Student: Which surface of the target, the pilus assembly protein PilZ from Gemmobacter, does this 83-residue minibinder cover?

Target: MLAAVPAVADPRITCRGPEGGHLGAGPACSSLTGLLAGRNVVVTLQLTRDEPQALAGRLIWQTTGGMVSGPIVEVTSADRPLDRRAGERLARGLVQVSDLP

Starting binder: GYLIAAIEMQNGGERFYRRFYFPFRGNQQAEVEVEVEAQVEAQVQATPGQSPEARRILRKILKLAPEERSEFSKIRLTMRFVP

This is the structural model for those sequences.
Amino acid sequence: MLAAVPAVADPRITCRGPEGGHLGAGPACSSLTGLLAGRNVVVTLQLTRDEPQALAGRLIWQTTGGMVSGPIVEVTSADRPLDRRAGERLARGLVQVSDLP
Amino acid sequence: GYLIAAIEMQNGGERFYRRFYFPFRGNQQAEVEVEVEAQVEAQVQATPGQSPEARRILRKILKLAPEERSEFSKIRLTMRFVP
């Protein structure tokens, strides 16, 4: 048998955020995991703000040339505290702009 | 410096913003403002002073996920350079 079926690669995702943050990294991390399903990447999601009306962070990922930090993305609400959907919006924005392999 | 892009998105009177902070080494002082329908992929037009990098960023951030397109009716985008 000469043909081999490549193993399905799962991403290696680490998520971090400020202690005592409003939403925590969970919602963004869960969304990111879904968005990156099947991709062979090593990625850290680092939250930089986690406040009632602002959630922000960046992706940091491994390349053959070393670690790369992506642009910061920030999600804010003018009128009410953020909910779990803010995590989804953050994760989408991060993947959208981070040029992951 | 930084190139800051901000998207204002509206749903039933609630306003949400998504901001992108890109490291940027140019001296462009131009601002760009675009309003688009969420259901239609926007075309980015060149303006005097607008860099190719700014246009690429605009095209990149104006691509909405299907669920976002169905949730929001209008999107307003601004971009500006912060030294």
């Amino acid at each position: 048998m000469l043909a081999a079926v490549p193993a399905v690669a799962d991403p290696r995702i680490t998520c971090r955020g400020p202690e005592g943050g409003h939403l925590g990294a969970g919602p963004a991390c869960s969304s990111l995991t879904g968005l990156l399903a099947g991709r062979n990447v090593v990625v850290t999601l680092q939250l930089t703000r986690d406040e009632p009306q602002a959630l922000a962070g960046r992706l940091i990922w491994q390349t053959t040339g070393g670690m790369v930090s992506g642009p910061i993305v920030e999600v804010t609400s003018a009128d009410r505290p953020l909910d779990r959907r803010a995590g989804e919006r953050l994760a989408r924005g991060l993947v959208q702009v981070s040029d992951l392999p | 410096g930084y190139l800051i892009a901000a998207i204002e998105m509206q749903n039933g009177g609630e306003r949400f913003y998504r901001r992108f902070y890109f490291p940027f080494r140019g001296n462009q002082q131009a601002e760009v403002e675009v309003e688009v329908e969420a259901q239609v992929e926007a075309q980015v037009q060149a303006t005097p002073g607008q860099s190719p990098e700014a246009r690429r960023i605009l095209r990149k951030i104006l691509k909405l996920a299907p669920e976002e397109r169905s949730e929001f009716s209008k999107i307003r985008l601004t971009m500006r350079f912060v030294p």

Tutor: It covers the target's strand from Ile72 to Ser77, nearby loops, and the helix face from Arg85 to Val97. The binder's second strand pairs with that strand, and its second helix meets that helix. All structures and effects here come from computation, not measurement.

Student: With the starting binder as the template, what does Y21I+I61E do?

Tutor: The predicted effect is strongly negative. Binder Tyr21 lay against target Ile72 and hydrogen-bonded to Glu74, while Ile61's backbone bonded to target Gln96. The mutant cannot be placed reliably, and neither mutation can be singled out.

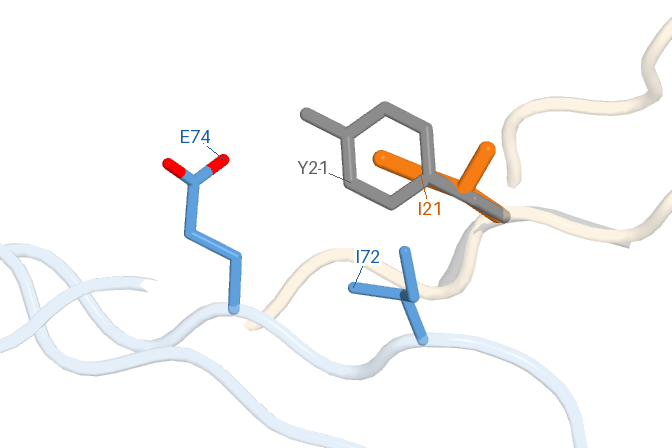
Y21I near target Ile72 and Glu74, with the old side chain gray, the new one orange and target residues blue. Throughout, dashed lines are the polar contacts of just the one model drawn; the discussion ignores those that don't recur across predictions.

Student: And F16L+F20P?

Tutor: A large predicted loss, with no dependable binding position. Binder Phe16 rested on target Ser77 and Arg89, and Phe20 on target Val73, Gly93 and Val97. Both rings go, and proline may also distort the strand.

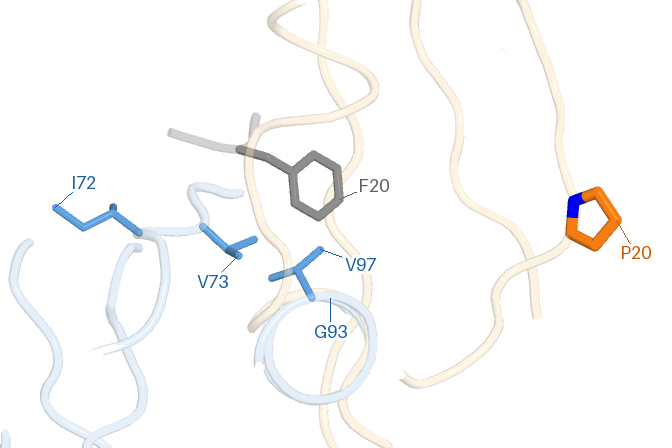
F20P overlaid on the earlier pose, with target Ile72, Val73, Gly93 and Val97.

Student: What about E67K+E68Q in the helix?

Tutor: It is predicted to be very damaging. Both glutamates formed salt bridges with target Arg92, and the mutant finds no convincing fit. Removing both acids beside an arginine-rich helix may be too much.

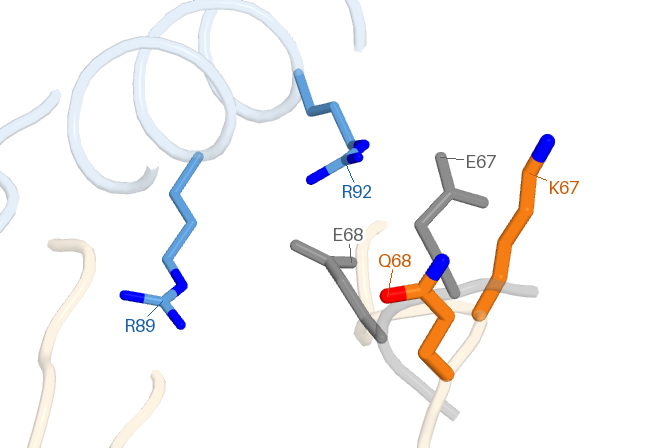
E67K+E68Q overlaid on the earlier pose, with target Arg89 and Arg92.

Student: How does R15N+E71Q fare?

Tutor: It is predicted to impair binding. Binder Asn15 loses arginine's backbone pairing with target Ala78 and its salt bridge to Asp79. Binder Gln71 trades a salt bridge with target Arg89 for a hydrogen bond to Arg85.

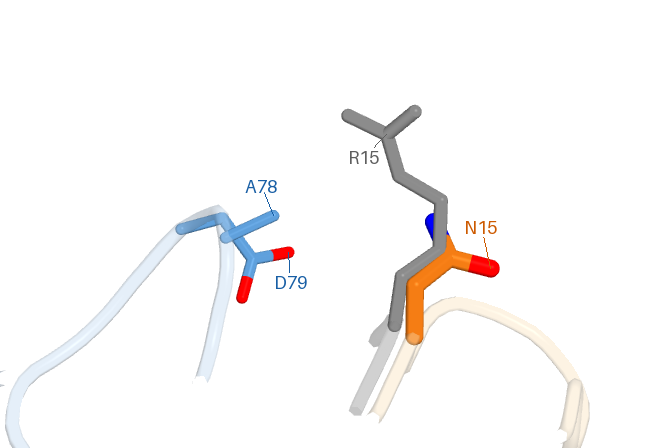
R15N beside target Ala78 and Asp79.

Student: F22W+E68R?

Tutor: The predicted loss is large, and the placement uncertain. Binder Phe22 sat on target Pro71 and Val97, where tryptophan may be too bulky. Binder Glu68 paired with target Arg92, which an arginine could repel.

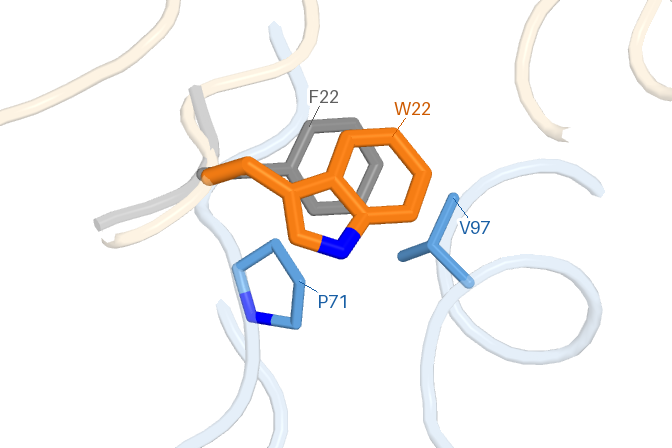
F22W beside target Pro71 and Val97.

Student: What happens with E14R+R19N+Y21R?

Tutor: The predicted effect is negative. Binder positions 14 and 19 lose their salt bridges to target Arg80 and Glu74, though Asn19 hydrogen-bonds to the latter. Binder Arg21 keeps the backbone pairing with target Ile72 but not tyrosine's packing.

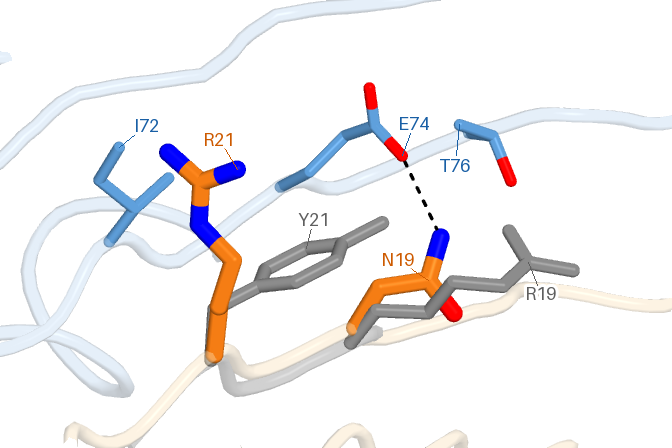
R19N+Y21R with target Ile72, Glu74 and Thr76.

Student: And E14R+R18Y+R19N?

Tutor: A predicted gain, so this becomes the template. Binder Tyr18 keeps arginine's contacts with target Val73, Val75 and the Arg89 backbone, and adds packing against Arg89. Binder Leu64 also settles onto target Arg92 and Gly93. The other two mutations appeared in the previous mutant, which suggests the ring helps, without isolating it.

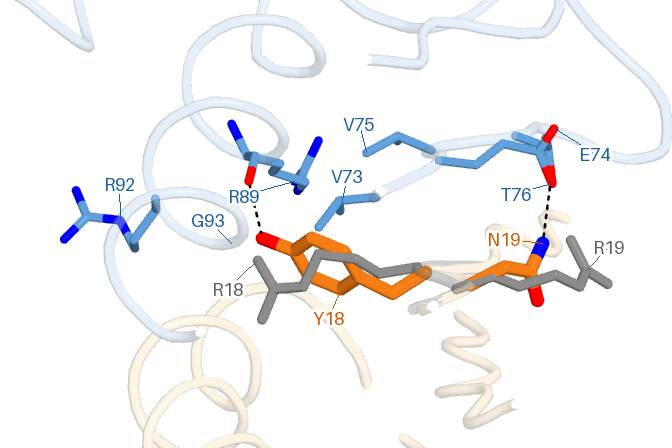
R18Y+R19N with target Val73 to Thr76, Arg89, Arg92 and Gly93.

Student: What does R14P+L64F do to that template?

Tutor: It is predicted to be damaging. Binder Leu64 fitted against target Arg92, Gly93 and Gln96, whereas phenylalanine only grazes Gln96, perhaps being too large. Binder Pro14 still touches target Arg80 but may strain the strand.

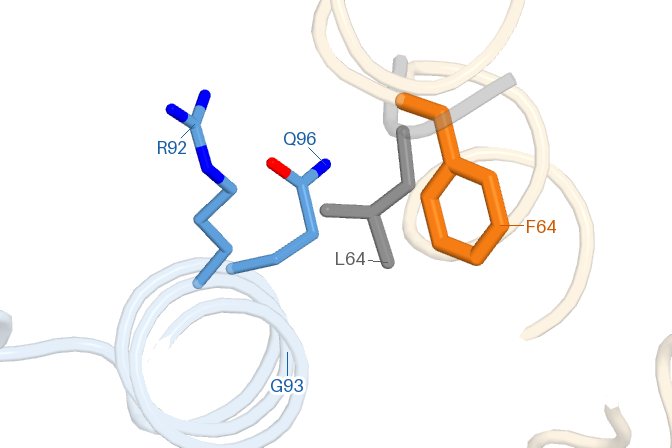
L64F facing target Arg92, Gly93 and Gln96.

Student: G13S+Y18V+K63H?

Tutor: This brings a predicted loss. Binder Val18 seems too short to reach target Arg89 as tyrosine did, and His63 loosens the contact with target Gln96. Binder position 13 hardly meets the target either way.

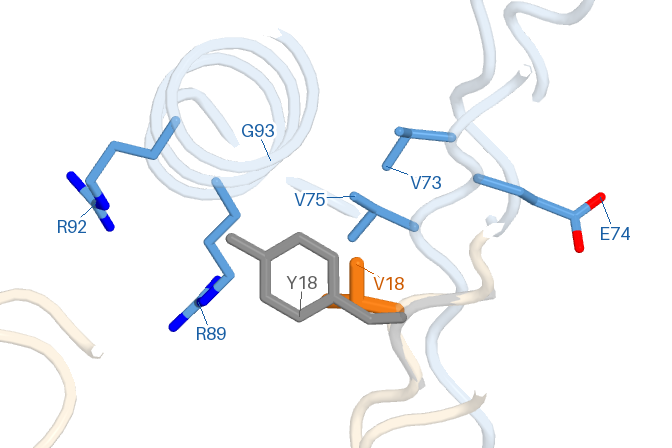
Y18V with target Val73 to Val75, Arg89, Arg92 and Gly93.

Student: How about F20Y+E68N?

Tutor: The pair is predicted to impair binding. Binder Tyr20 still covers target Val73 and Val97, but Asn68 reduces a salt bridge with target Arg89 to a hydrogen bond. Binder Tyr18 also loses its bond to that arginine's backbone.

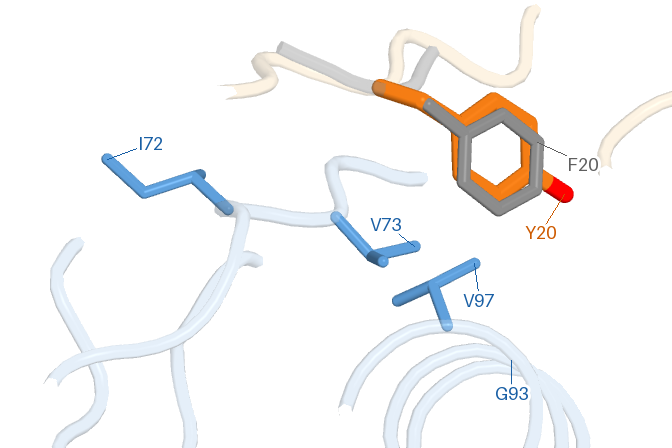
F20Y among target Ile72, Val73, Gly93 and Val97.

Student: And Y17F+F22D?

Tutor: The predicted effect is strongly negative, leaving no trustworthy complex. Binder Tyr17 paired with target Thr76 through its backbone, which phenylalanine could also do. The likelier cause is aspartate's charge beside the target's nonpolar Pro71 and Val97.

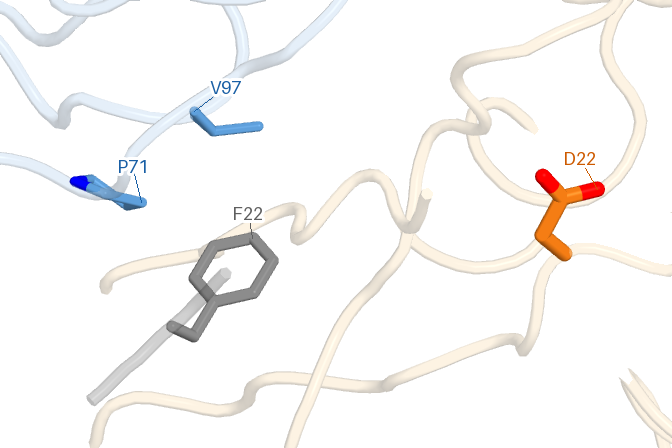
F22D overlaid on the earlier pose, with target Pro71 and Val97.

Student: What comes of Y18H+L64Y?

Tutor: A large predicted loss. Binder His18 holds target Val75 but lets go of Val73 and Arg89, and Tyr64 loses leucine's contact with target Arg92. Both may weaken packing against the target helix.

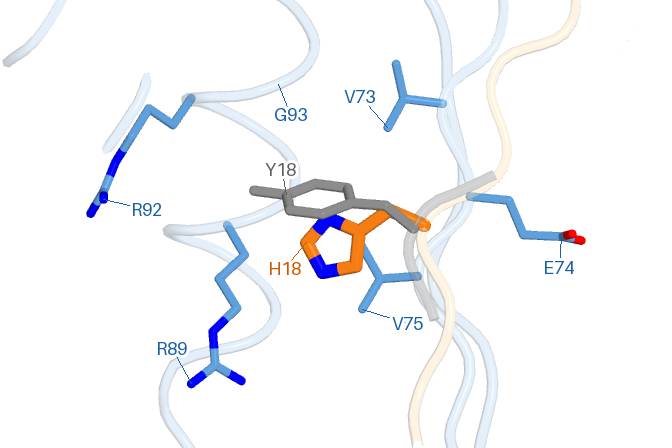
Y18H with target Val73 to Val75, Arg89, Arg92 and Gly93.

Student: R14D+N19K+K60H?

Tutor: That is predicted to be damaging. Binder Asp14 gains a salt bridge to target Arg80 but sits near the like-charged Asp79. Binder Lys19 loses asparagine's side-chain bond to target Glu74, and His60 loses lysine's salt bridge to target Asp99.

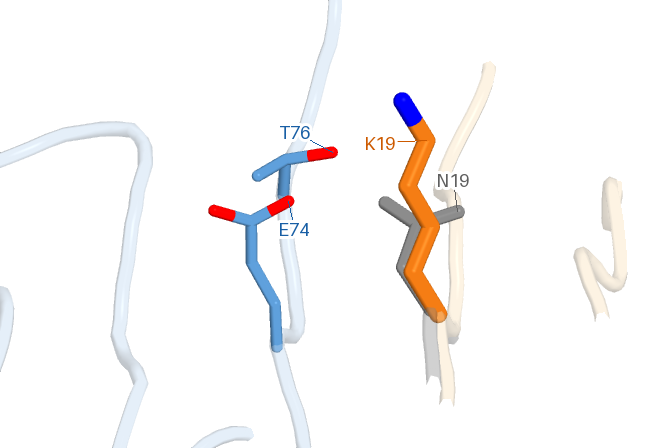
N19K beside target Glu74 and Thr76.

Student: What about Y21R+I75F?

Tutor: It is predicted to improve binding greatly and becomes the template. Binder Arg21 keeps both pairing and packing with target Ile72, while losing tyrosine's bond to Glu74. Binder Phe16 now reaches target Leu82. Phe75, on the binder's fourth strand, makes no lasting target contact, though it might adjust the fold. The contacts don't explain so large a gain, and Y21R also appeared in an earlier losing mutant.

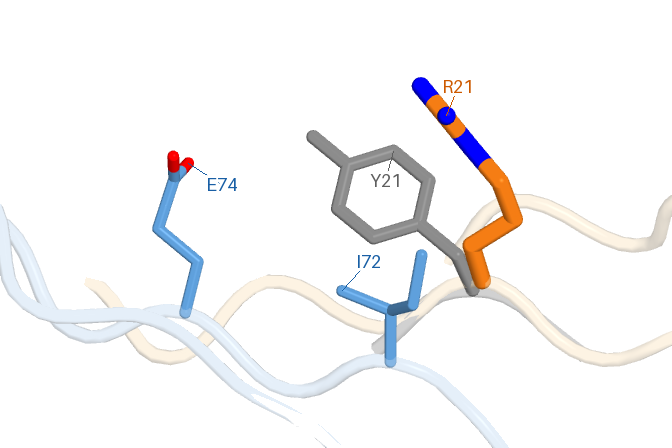
Y21R beside target Ile72 and Glu74.

Student: And F22I+E67R?

Tutor: This is predicted to be advantageous, and both mutations join the template. Binder Ile22 keeps target Pro71 and loses Val97, while binder Pro23 gains contact with Pro71. Binder Arg67 lies against target Arg92, as glutamate did, despite the like charge, so an acid appears unnecessary there.

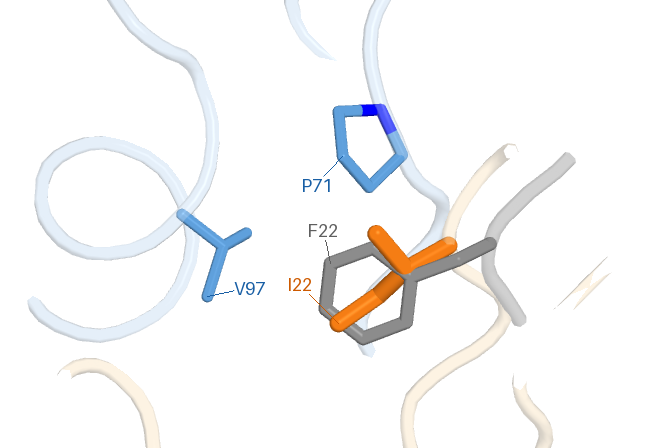
F22I beside target Pro71 and Val97.

Student: How does F16D+F20L do?

Tutor: The predicted effect is strongly negative. Binder Asp16 gains a salt bridge with target Arg89 but loses Leu82, and Leu20 only brushes target Val73 and Val97. New polar contacts apparently cannot replace the packing of the two rings.

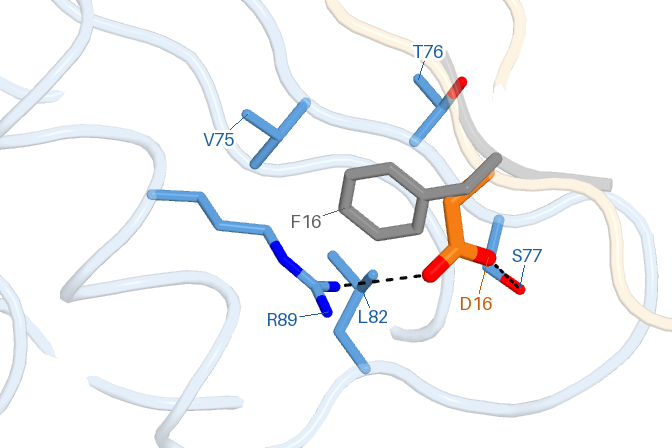
F16D with target Val75 to Ser77, Leu82 and Arg89.

Student: R14H+I22Q+E71Q?

Tutor: It is predicted to impair binding severely, with no reliable placement. Binder Arg14 touched target Arg80, Ile22 touched target Pro71, and Glu71 bridged target Arg85 and Arg89. Losing the nonpolar contact or the charge pairs could be responsible.

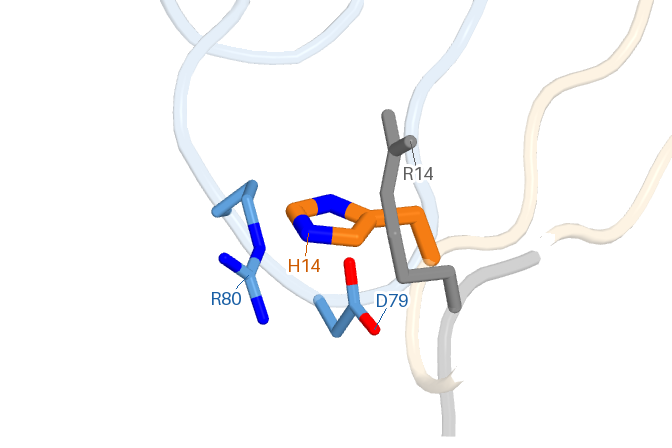
R14H beside target Asp79 and Arg80.

Student: And R67F+F72Q?

Tutor: A large predicted loss. Binder Phe67 spreads over target Glu88, Arg89 and Arg92, yet Glu71 loses target Arg85 and Phe16 loses target Leu82. Binder Phe72 scarcely met the target, so replacing it may instead disturb the binder's fold.

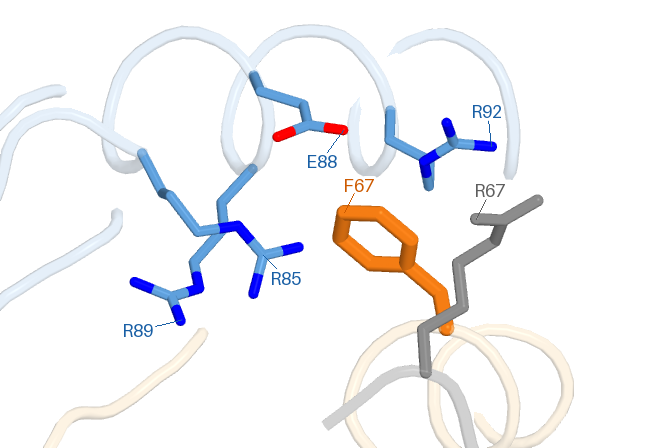
R67F with target Arg85, Glu88, Arg89 and Arg92.

Student: Which design is best overall?

Tutor: The template carrying E14R+R18Y+R19N+Y21R+F22I+E67R+I75F, a large predicted gain over the start: GYLIAAIEMQNGGRRFYYNFRIPFRGNQQAEVEVEVEAQVEAQVQATPGQSPEARRILRKILKLAPRERSEFSKFRLTMRFVP

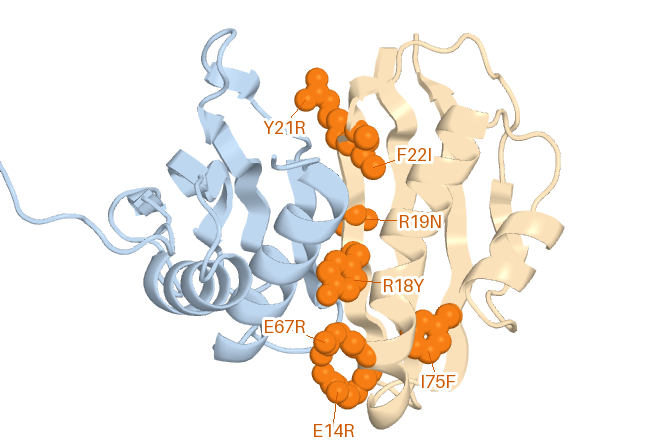
The final complex, with the target pale blue, the binder pale orange and side chains changed from the start as orange spheres.

Student: So what does this target want from a binder?

Tutor: The predictions favor a strand whose backbone at 15, 17, 19 and 21 pairs with target Ala78, Thr76, Glu74 and Ile72. That strand should carry aromatic Phe16, Tyr18 and Phe20 to cover the surface between the target's strand and helix, and a moderately sized nonpolar residue at 22. On the binder's helix, they favor Leu64 for packing, Lys60 for target Asp99, and Glu68 and Glu71 for the target's arginines.

They disfavor prolines in the binder's pairing strand, smaller replacements for those three rings, polar residues at 22, aromatics at 64, and losing the acids at 68 and 71. Because the mutations came in groups, each preference remains an inference.